The surface that the binder covered on its target, a TonB C-terminal domain-containing protein from an Acidobacteriota bacterium, was formed by two helical segments and their adjoining loops. It combined leucine, methionine and proline side chains with both acidic and basic residues.

The target sequence was: MSNPFFSKPLRFFALAACVVGLSLLSHADDAVRKVKVRVSPQYPELARKMNISGSVKLELLITANGQVKNVKTLGGHPLLIDAAQSAVKQWKYESGQEGIEIVEIRFSNGN

The starting design, a helical minibinder of 75 residues, was: SESAAERAARRRKKYRLLLEYINENVKSLEDAREKLEYYRKKLREFEEEGEEDLAEVLRRVIEDLEERIRRMEAA

A model of the two together, with the target as the first chain:
């Protein structure tokens, strides 16, 4: 009496499990890198007096030792951008693989 | 202390940044007129407060916005 379930389905399931496991590990490599030292931006006086608020979205290149190497502005009010950039240039991340981080710096005109 | 040249350079940067904002965010003649009225109000406030550096920034922005409005009306 042949046992078709033993010879084919078991080996097939084992191979499929390995492939699924590798895919899950690939997604885990995209985890957001933690900030070790965070510096808050200073609200620019002209922007405050003009009641200009909003968010600045920045693309940060973070080195392996956690330093902010490069800052690219993706969007935001021109009067807020310098303050946001100055703040994030002082940030330090935990050590890890060099990579890109997207951050949003919010300025609100409430006290 | 900041020199007169450094103050002037910082003022020119503020003017350019605010004008850049206006050029990117003015969508219609009506919107331009609303912004102009707002900036004229802020100019009066800065003049009353003695904020002459910021007042000069707004005077230049207002002049450029007035010219933009004239072009939009001529089109």
């Amino acid at each position: 009496m042949s046992n078709p379930f033993f010879s084919k389905p078991l080996r097939f399931f084992a191979l499929a499990a390995c492939v699924v496991g590798l895919s899950l590990l690939s997604h885990a490599d995209d985890a957001v890198r933690k900030v070790k030292v965070r510096v808050s931006p200073q609200y620019p006086e002209l922007a405050r007096k003009m009641n200009i608020s909003g968010s600045v979205k920045l693309e940060l290149l973070i080195t392996a030792n956690g330093q902010v190497k490069n800052v690219k502005t993706l969007g935001g009010h021109p009067l807020l951008i310098d303050a946001a950039q100055s703040a994030v240039k002082q940030w330090k991340y935990e050590s890890g693989q060099e990579g890109i981080e997207i951050v949003e710096i919010r300025f609100s005109n409430g006290n | 202390s900041e020199s007169a040249a450094e103050r002037a350079a910082r003022r020119r940067k503020k003017y350019r940044l605010l004008l850049e904002y206006i050029n990117e965010n003015v969508k219609s003649l009506e919107d331009a007129r609303e912004k102009l009225e707002y900036y004229r109000k802020k100019l009066r406030e800065f003049e009353e407060e003695g904020e002459e550096d910021l007042a000069e920034v707004l005077r230049r922005v207002i002049e450029d916005l007035e010219e933009r409005i004239r072009r939009m009306e001529a089109a």

All structures and outcomes described here came from computation, and no affinity was measured. Each mutant was made from the best design available at that point, termed the reference, and was carried forward only if it improved on it. All substitutions were in the binder.

The K13D mutant was compared with the starting design, and its predicted binding was judged worse. K13, in the binder's first helix, had formed a salt bridge with target D82. The mutant could not be placed reliably on the target, but aspartate probably turned that attraction into repulsion.

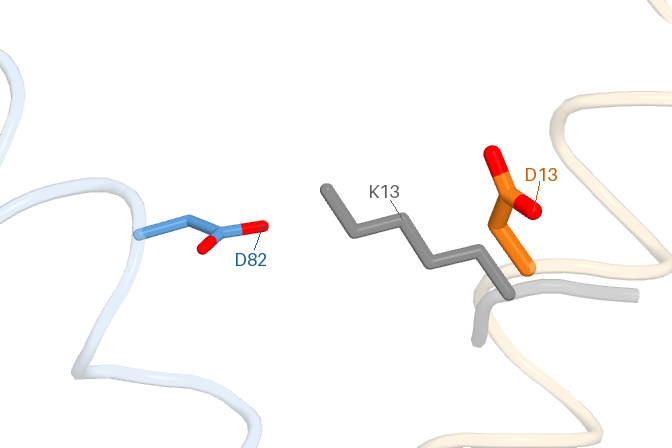
K13D beside target D82, with the old side chain in gray, the new one in orange and the target residue in blue. In every panel, a dashed line is a polar contact in that particular model; the discussion ignores those that don't recur across predictions.

When L17W was introduced, the computed verdict was severe impairment. Binder L17, a turn further along the same helix, had rested against target P78 and L79. No dependable complex emerged, suggesting that the indole was too bulky for a spot that suited leucine.

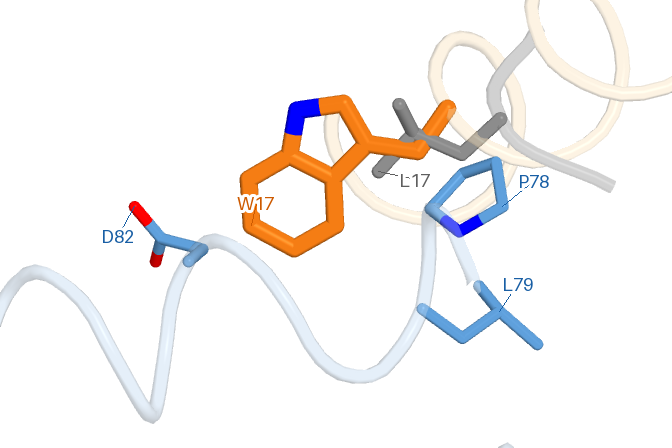
L17W with target P78, L79 and D82.

With Y21H and L54D, the binder was predicted to hold the target less firmly. Its Y21 had lain against target H77 and P78, and its L54, in the third helix, against target L46 and K49. Both substitutions reduced nonpolar surface, but the binding mode was uncertain and their effects could not be separated.

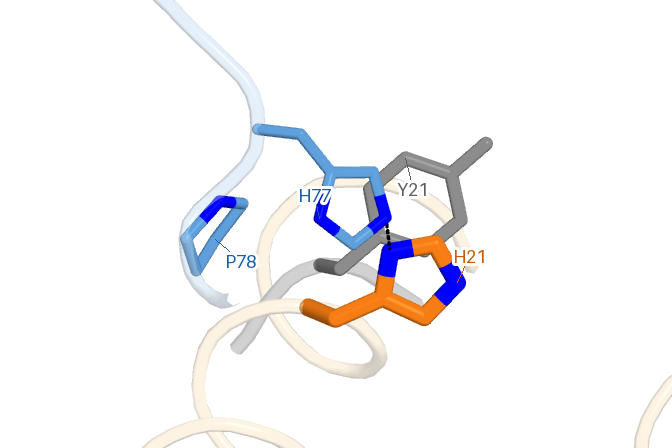
Y21H with target H77 and P78.

The E20A mutant was judged about equivalent to the reference in predicted binding. The first-helix glutamate had packed against target P78, which alanine only grazed. The carboxylate therefore seemed dispensable.

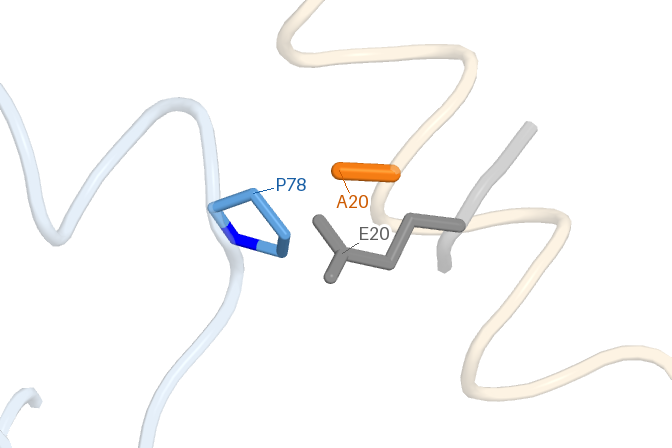
E20A beside target P78.

When K13N and L18V were introduced, the verdict for modelled binding was impairment. Asparagine lacked the charge with which K13 had paired with target D82, and valine shortened a side chain that had only just reached target L79. The complex was poorly defined, and either change could have been responsible.

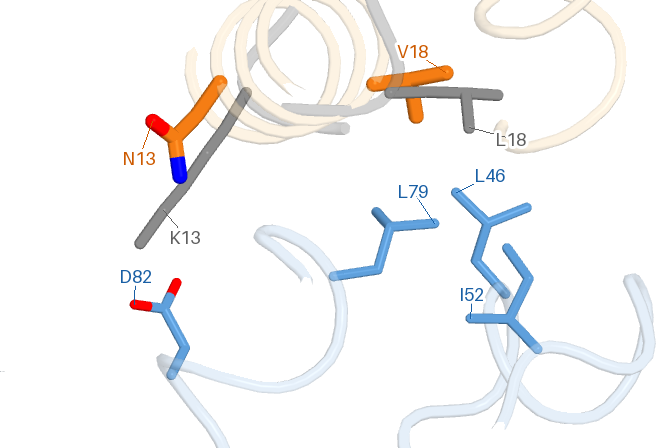
K13N and L18V with target L46, I52, L79 and D82.

With E20V, the binder was expected to hold the target more firmly, and this mutant became the reference. Valine kept the contact with target P78, and binder L18 now settled against target L46. A branched nonpolar side chain plausibly suited the proline ring better than glutamate did, while offering the reach that alanine lacked.

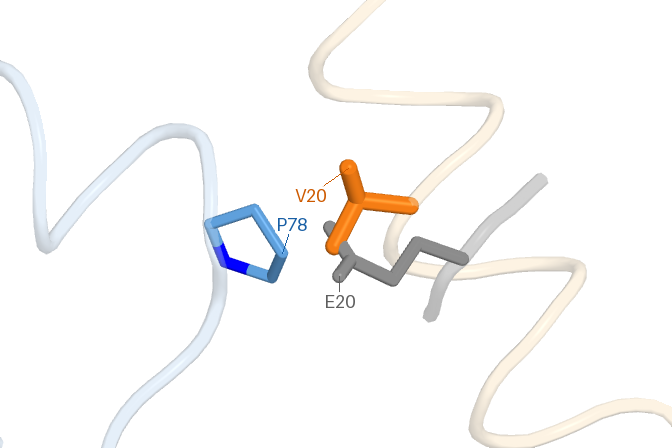
E20V beside target P78.

The mutant carrying L17A and K42I was set against the new reference, and its predicted binding was far worse. Binder L17 had touched target P78, L79 and D82, while K42, in the second helix, had hydrogen-bonded to the backbone of target K49 and leaned on target M50. Truncating the leucine may have left a cavity, although no reliable structure was obtained and neither substitution was tested alone.

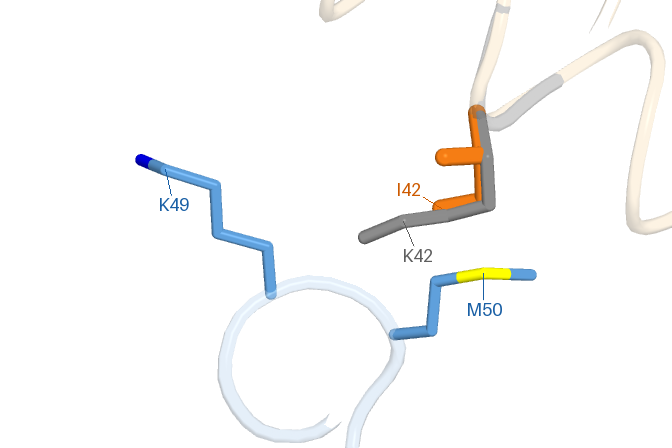
K42I with target K49 and M50, with the mutant superimposed on the reference pose.

For L17Y, the computed verdict was a large impairment, with no settled position for the binder. Like tryptophan, tyrosine put a rigid aromatic ring where leucine had fitted against target P78, L79 and D82. The two results suggested that shape mattered here as well as hydrophobicity.

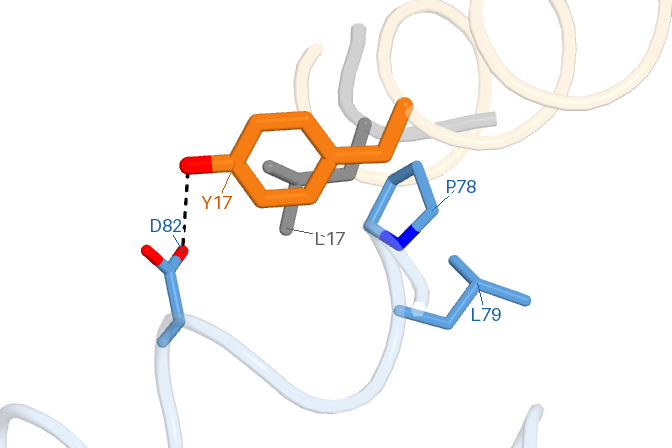
L17Y with target P78, L79 and D82.

With F46H, the binder's predicted hold on the target was far weaker. Its F46, in the second helix, had covered target L46, K49 and M50. The new contacts could not be established, but the smaller, more polar imidazole was presumably a poor partner for leucine, methionine and the aliphatic stem of lysine.

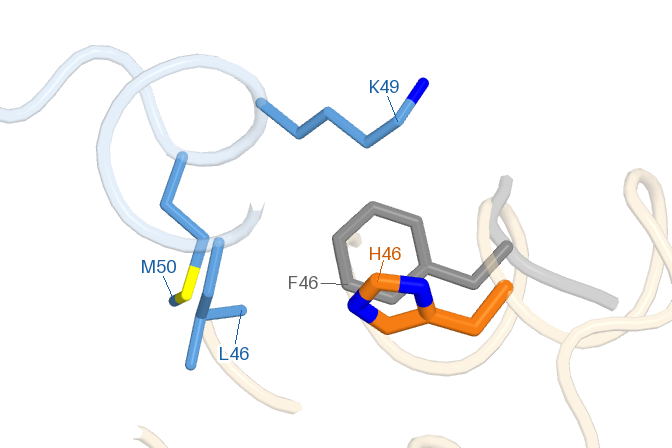
F46H with target L46, K49 and M50, with the mutant superimposed on the reference pose.

The mutant combining K14D and Y21W was judged far better in predicted binding and became the reference. Tryptophan retained the contacts with target H77 and P78, probably offering their rings a broader face. D14 kept the lysine's contact with target L46 and added one with target L79, while binder R11 gained a salt bridge to target E45. Reversing a charge in this very basic stretch of the first helix may also have eased internal repulsion, but the gain could not be assigned to either substitution.

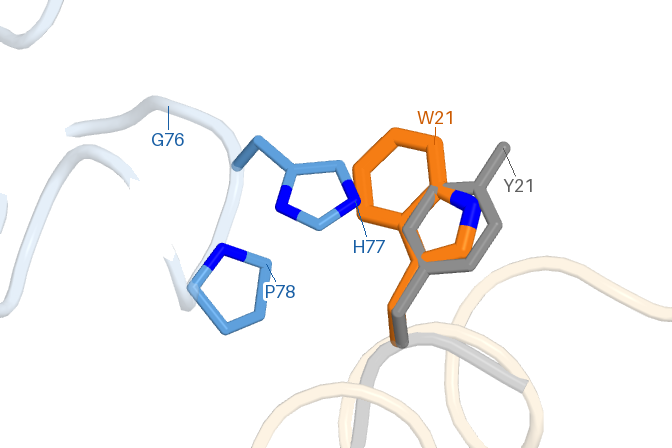
Y21W with target G76, H77 and P78.

When L17K and F46Y were introduced, the verdict for modelled binding was severe impairment. The first brought a charge to the position facing target P78 and L79, and the second added a hydroxyl to the ring beside target L46, K49 and M50. Burying either polar group could have been costly, though there was no trustworthy complex in which to examine this.

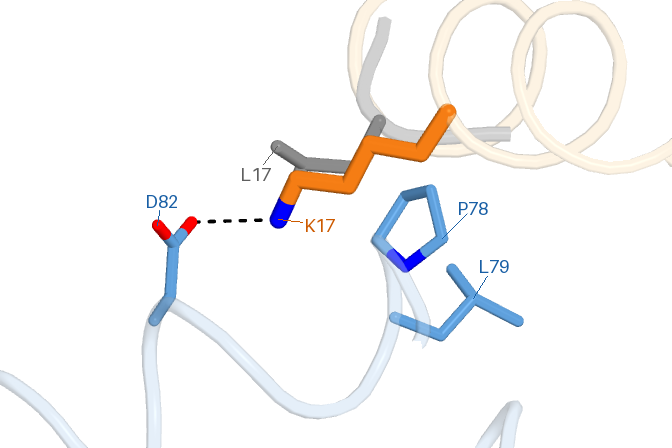
L17K with target P78, L79 and D82.

With E49D, the binder was predicted to hold the target about as firmly as before. Its E49, late in the second helix, had only brushed target K49, and aspartate made no lasting contact. Binder L54 also lost its contact with that lysine, at no evident cost. Position 49 of the binder thus appeared peripheral.

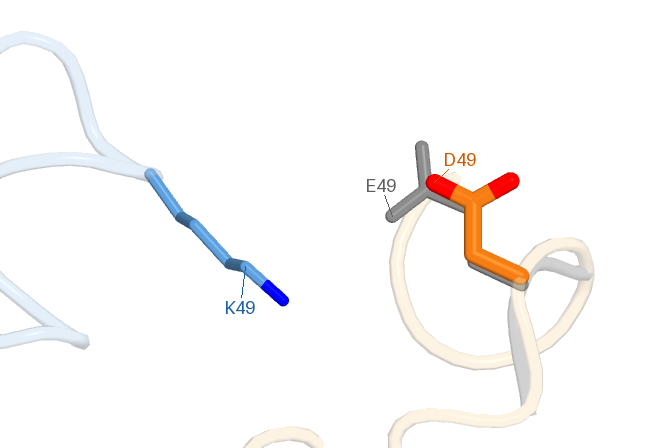
E49D beside target K49.

The mutant with R11W and L17K was compared with the reference, and its computed binding was far worse. K17 still lay against target P78 and L79 and even formed a salt bridge with target D82. However, W11 gave up the bridge to target E45 and found no stable partner, binder K13 no longer packed against target D82, and binder F46 parted from target L46. The new ion pair apparently did not offset these losses, whichever substitution caused them.

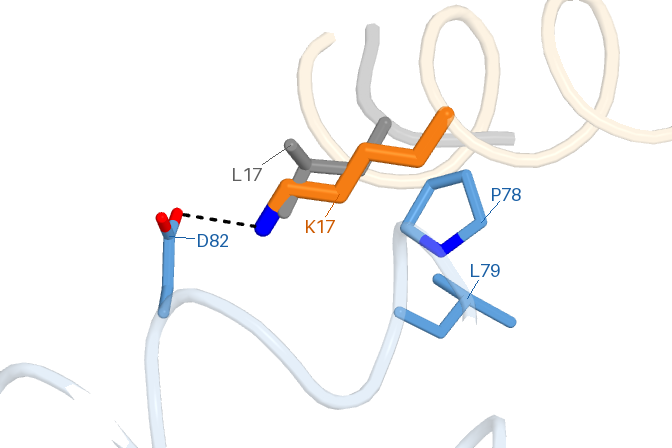
L17K with target P78, L79 and D82.

For L17V with F46H, the predicted verdict was again a large impairment, and the binding mode was unresolved. Valine may have been too short to span target P78, L79 and D82. However, histidine facing target L46, K49 and M50 had already been very damaging alone, so the mutant revealed little about valine.

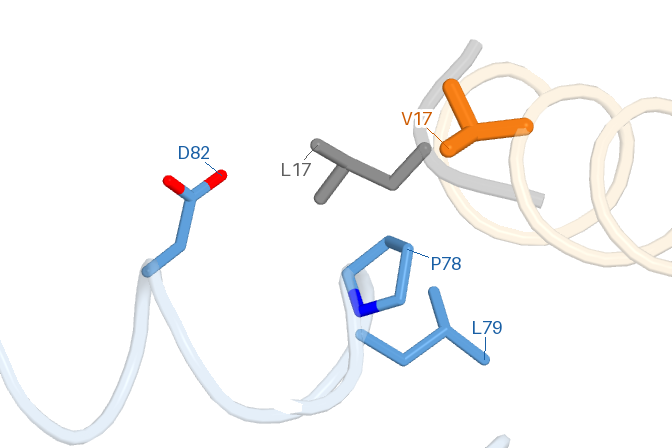
L17V with target P78, L79 and D82.

With L18P and E49S, the binder was expected to hold the target much less firmly. Its L18 had rested on target L46 and L79, whereas its E49 had scarcely met target K49. No convincing complex was found, but proline seemed the likelier cause, since it would both remove leucine's packing and interrupt the backbone hydrogen bonding of the first helix.

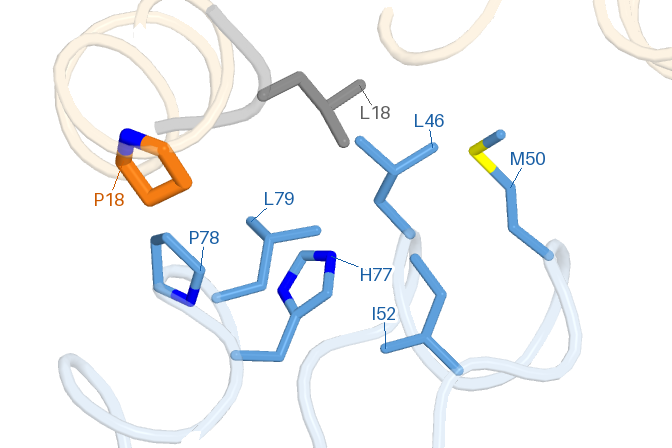
L18P with target L46, M50, I52, H77, P78 and L79, with the mutant superimposed on the reference pose.

The mutant bearing E49L and E51K was judged roughly equivalent in predicted binding. E51, in a binder loop, had paired with target K49 while lying near the like charge of target E45. Lysine paired with E45 instead, and binder R11 lost its bridge to that residue. L49 made no persistent contact, while binder Y38 gained packing against target M50. The gains and losses appeared to cancel.

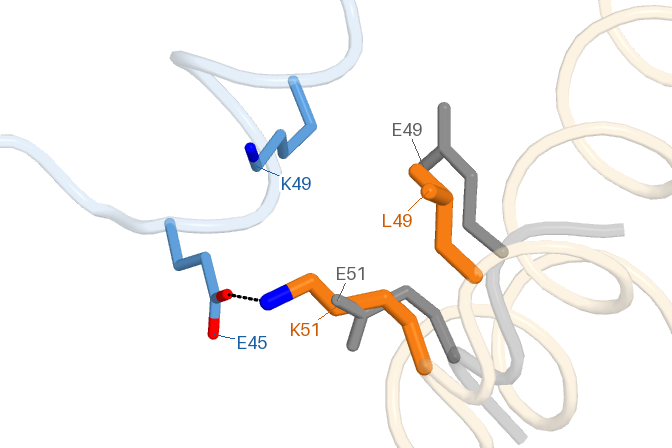
E49L and E51K with target E45 and K49.

When Y38E and K42I were introduced, the computed verdict was improvement, and both were carried forward. Binder Y38 and K42 had hydrogen-bonded to the backbone of target M50 and K49, respectively. Both bonds disappeared and E38 had no regular contact with the target, but I42 still lay against M50, now joined by binder L18. A more nonpolar enclosure for the methionine may have outweighed the lost bonds. The result also pointed to L17A as the likelier problem in the earlier K42I mutant, although the backgrounds differed.

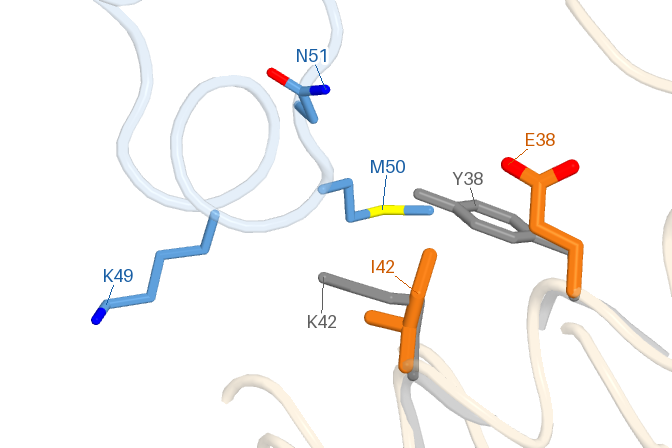
Y38E and K42I with target K49, M50 and N51.

With L18K and F46D, the binder's modelled hold on the target was far weaker. Its L18 had contacted target L46, M50 and L79, and its F46 had contacted target L46 and K49. The mutant could not be positioned with confidence, probably because charges had replaced hydrophobic side chains over a largely nonpolar patch.

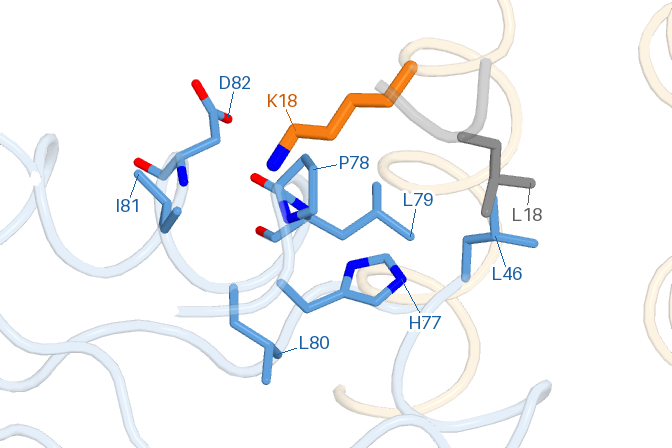
L18K with target L46 and H77 through D82, with the mutant superimposed on the reference pose.

The best design overall carried K14D, E20V, Y21W, Y38E and K42I. Its predicted binding was far better than that of the starting design, and its interface was modelled with confidence.

Its sequence was: SESAAERAARRRKDYRLLLVWINENVKSLEDAREKLEEYRKILREFEEEGEEDLAEVLRRVIEDLEERIRRMEAA

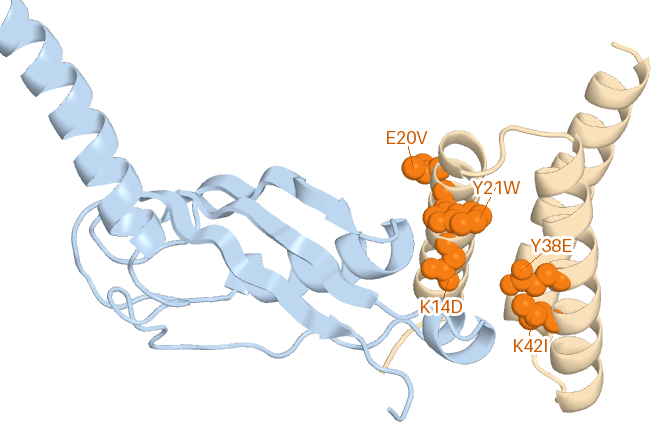
The final complex, with the target in pale blue, the binder in pale orange and the side chains that differ from the start as orange spheres.

Taken together, the predictions favored close nonpolar packing over two neighboring patches of the target. Against target H77, P78 and L79, they favored leucine at binder position 17, valine at 20 and a large aromatic at 21, where tryptophan was tested only alongside aspartate at 14. Around target L46 and M50, they favored leucine at binder position 18, phenylalanine at 46 and, in combination with glutamate at 38, isoleucine at 42. Binder Y39, L54 and L58 completed that cover.

At the rim, the preferred design matched the target's charges, pairing binder R10 and K13 with target D82, binder R11 with target E45, and binder E51 with target K49. Binder positions 49 and 51 tolerated the changes tried. The predictions argued against an acid at binder position 13, aromatic rings at 17 and histidine at 46. On the weaker evidence of double mutants, they also disfavored shortening binder L17, placing proline in the first helix, and introducing charges at binder positions 17, 18, 46 or 54.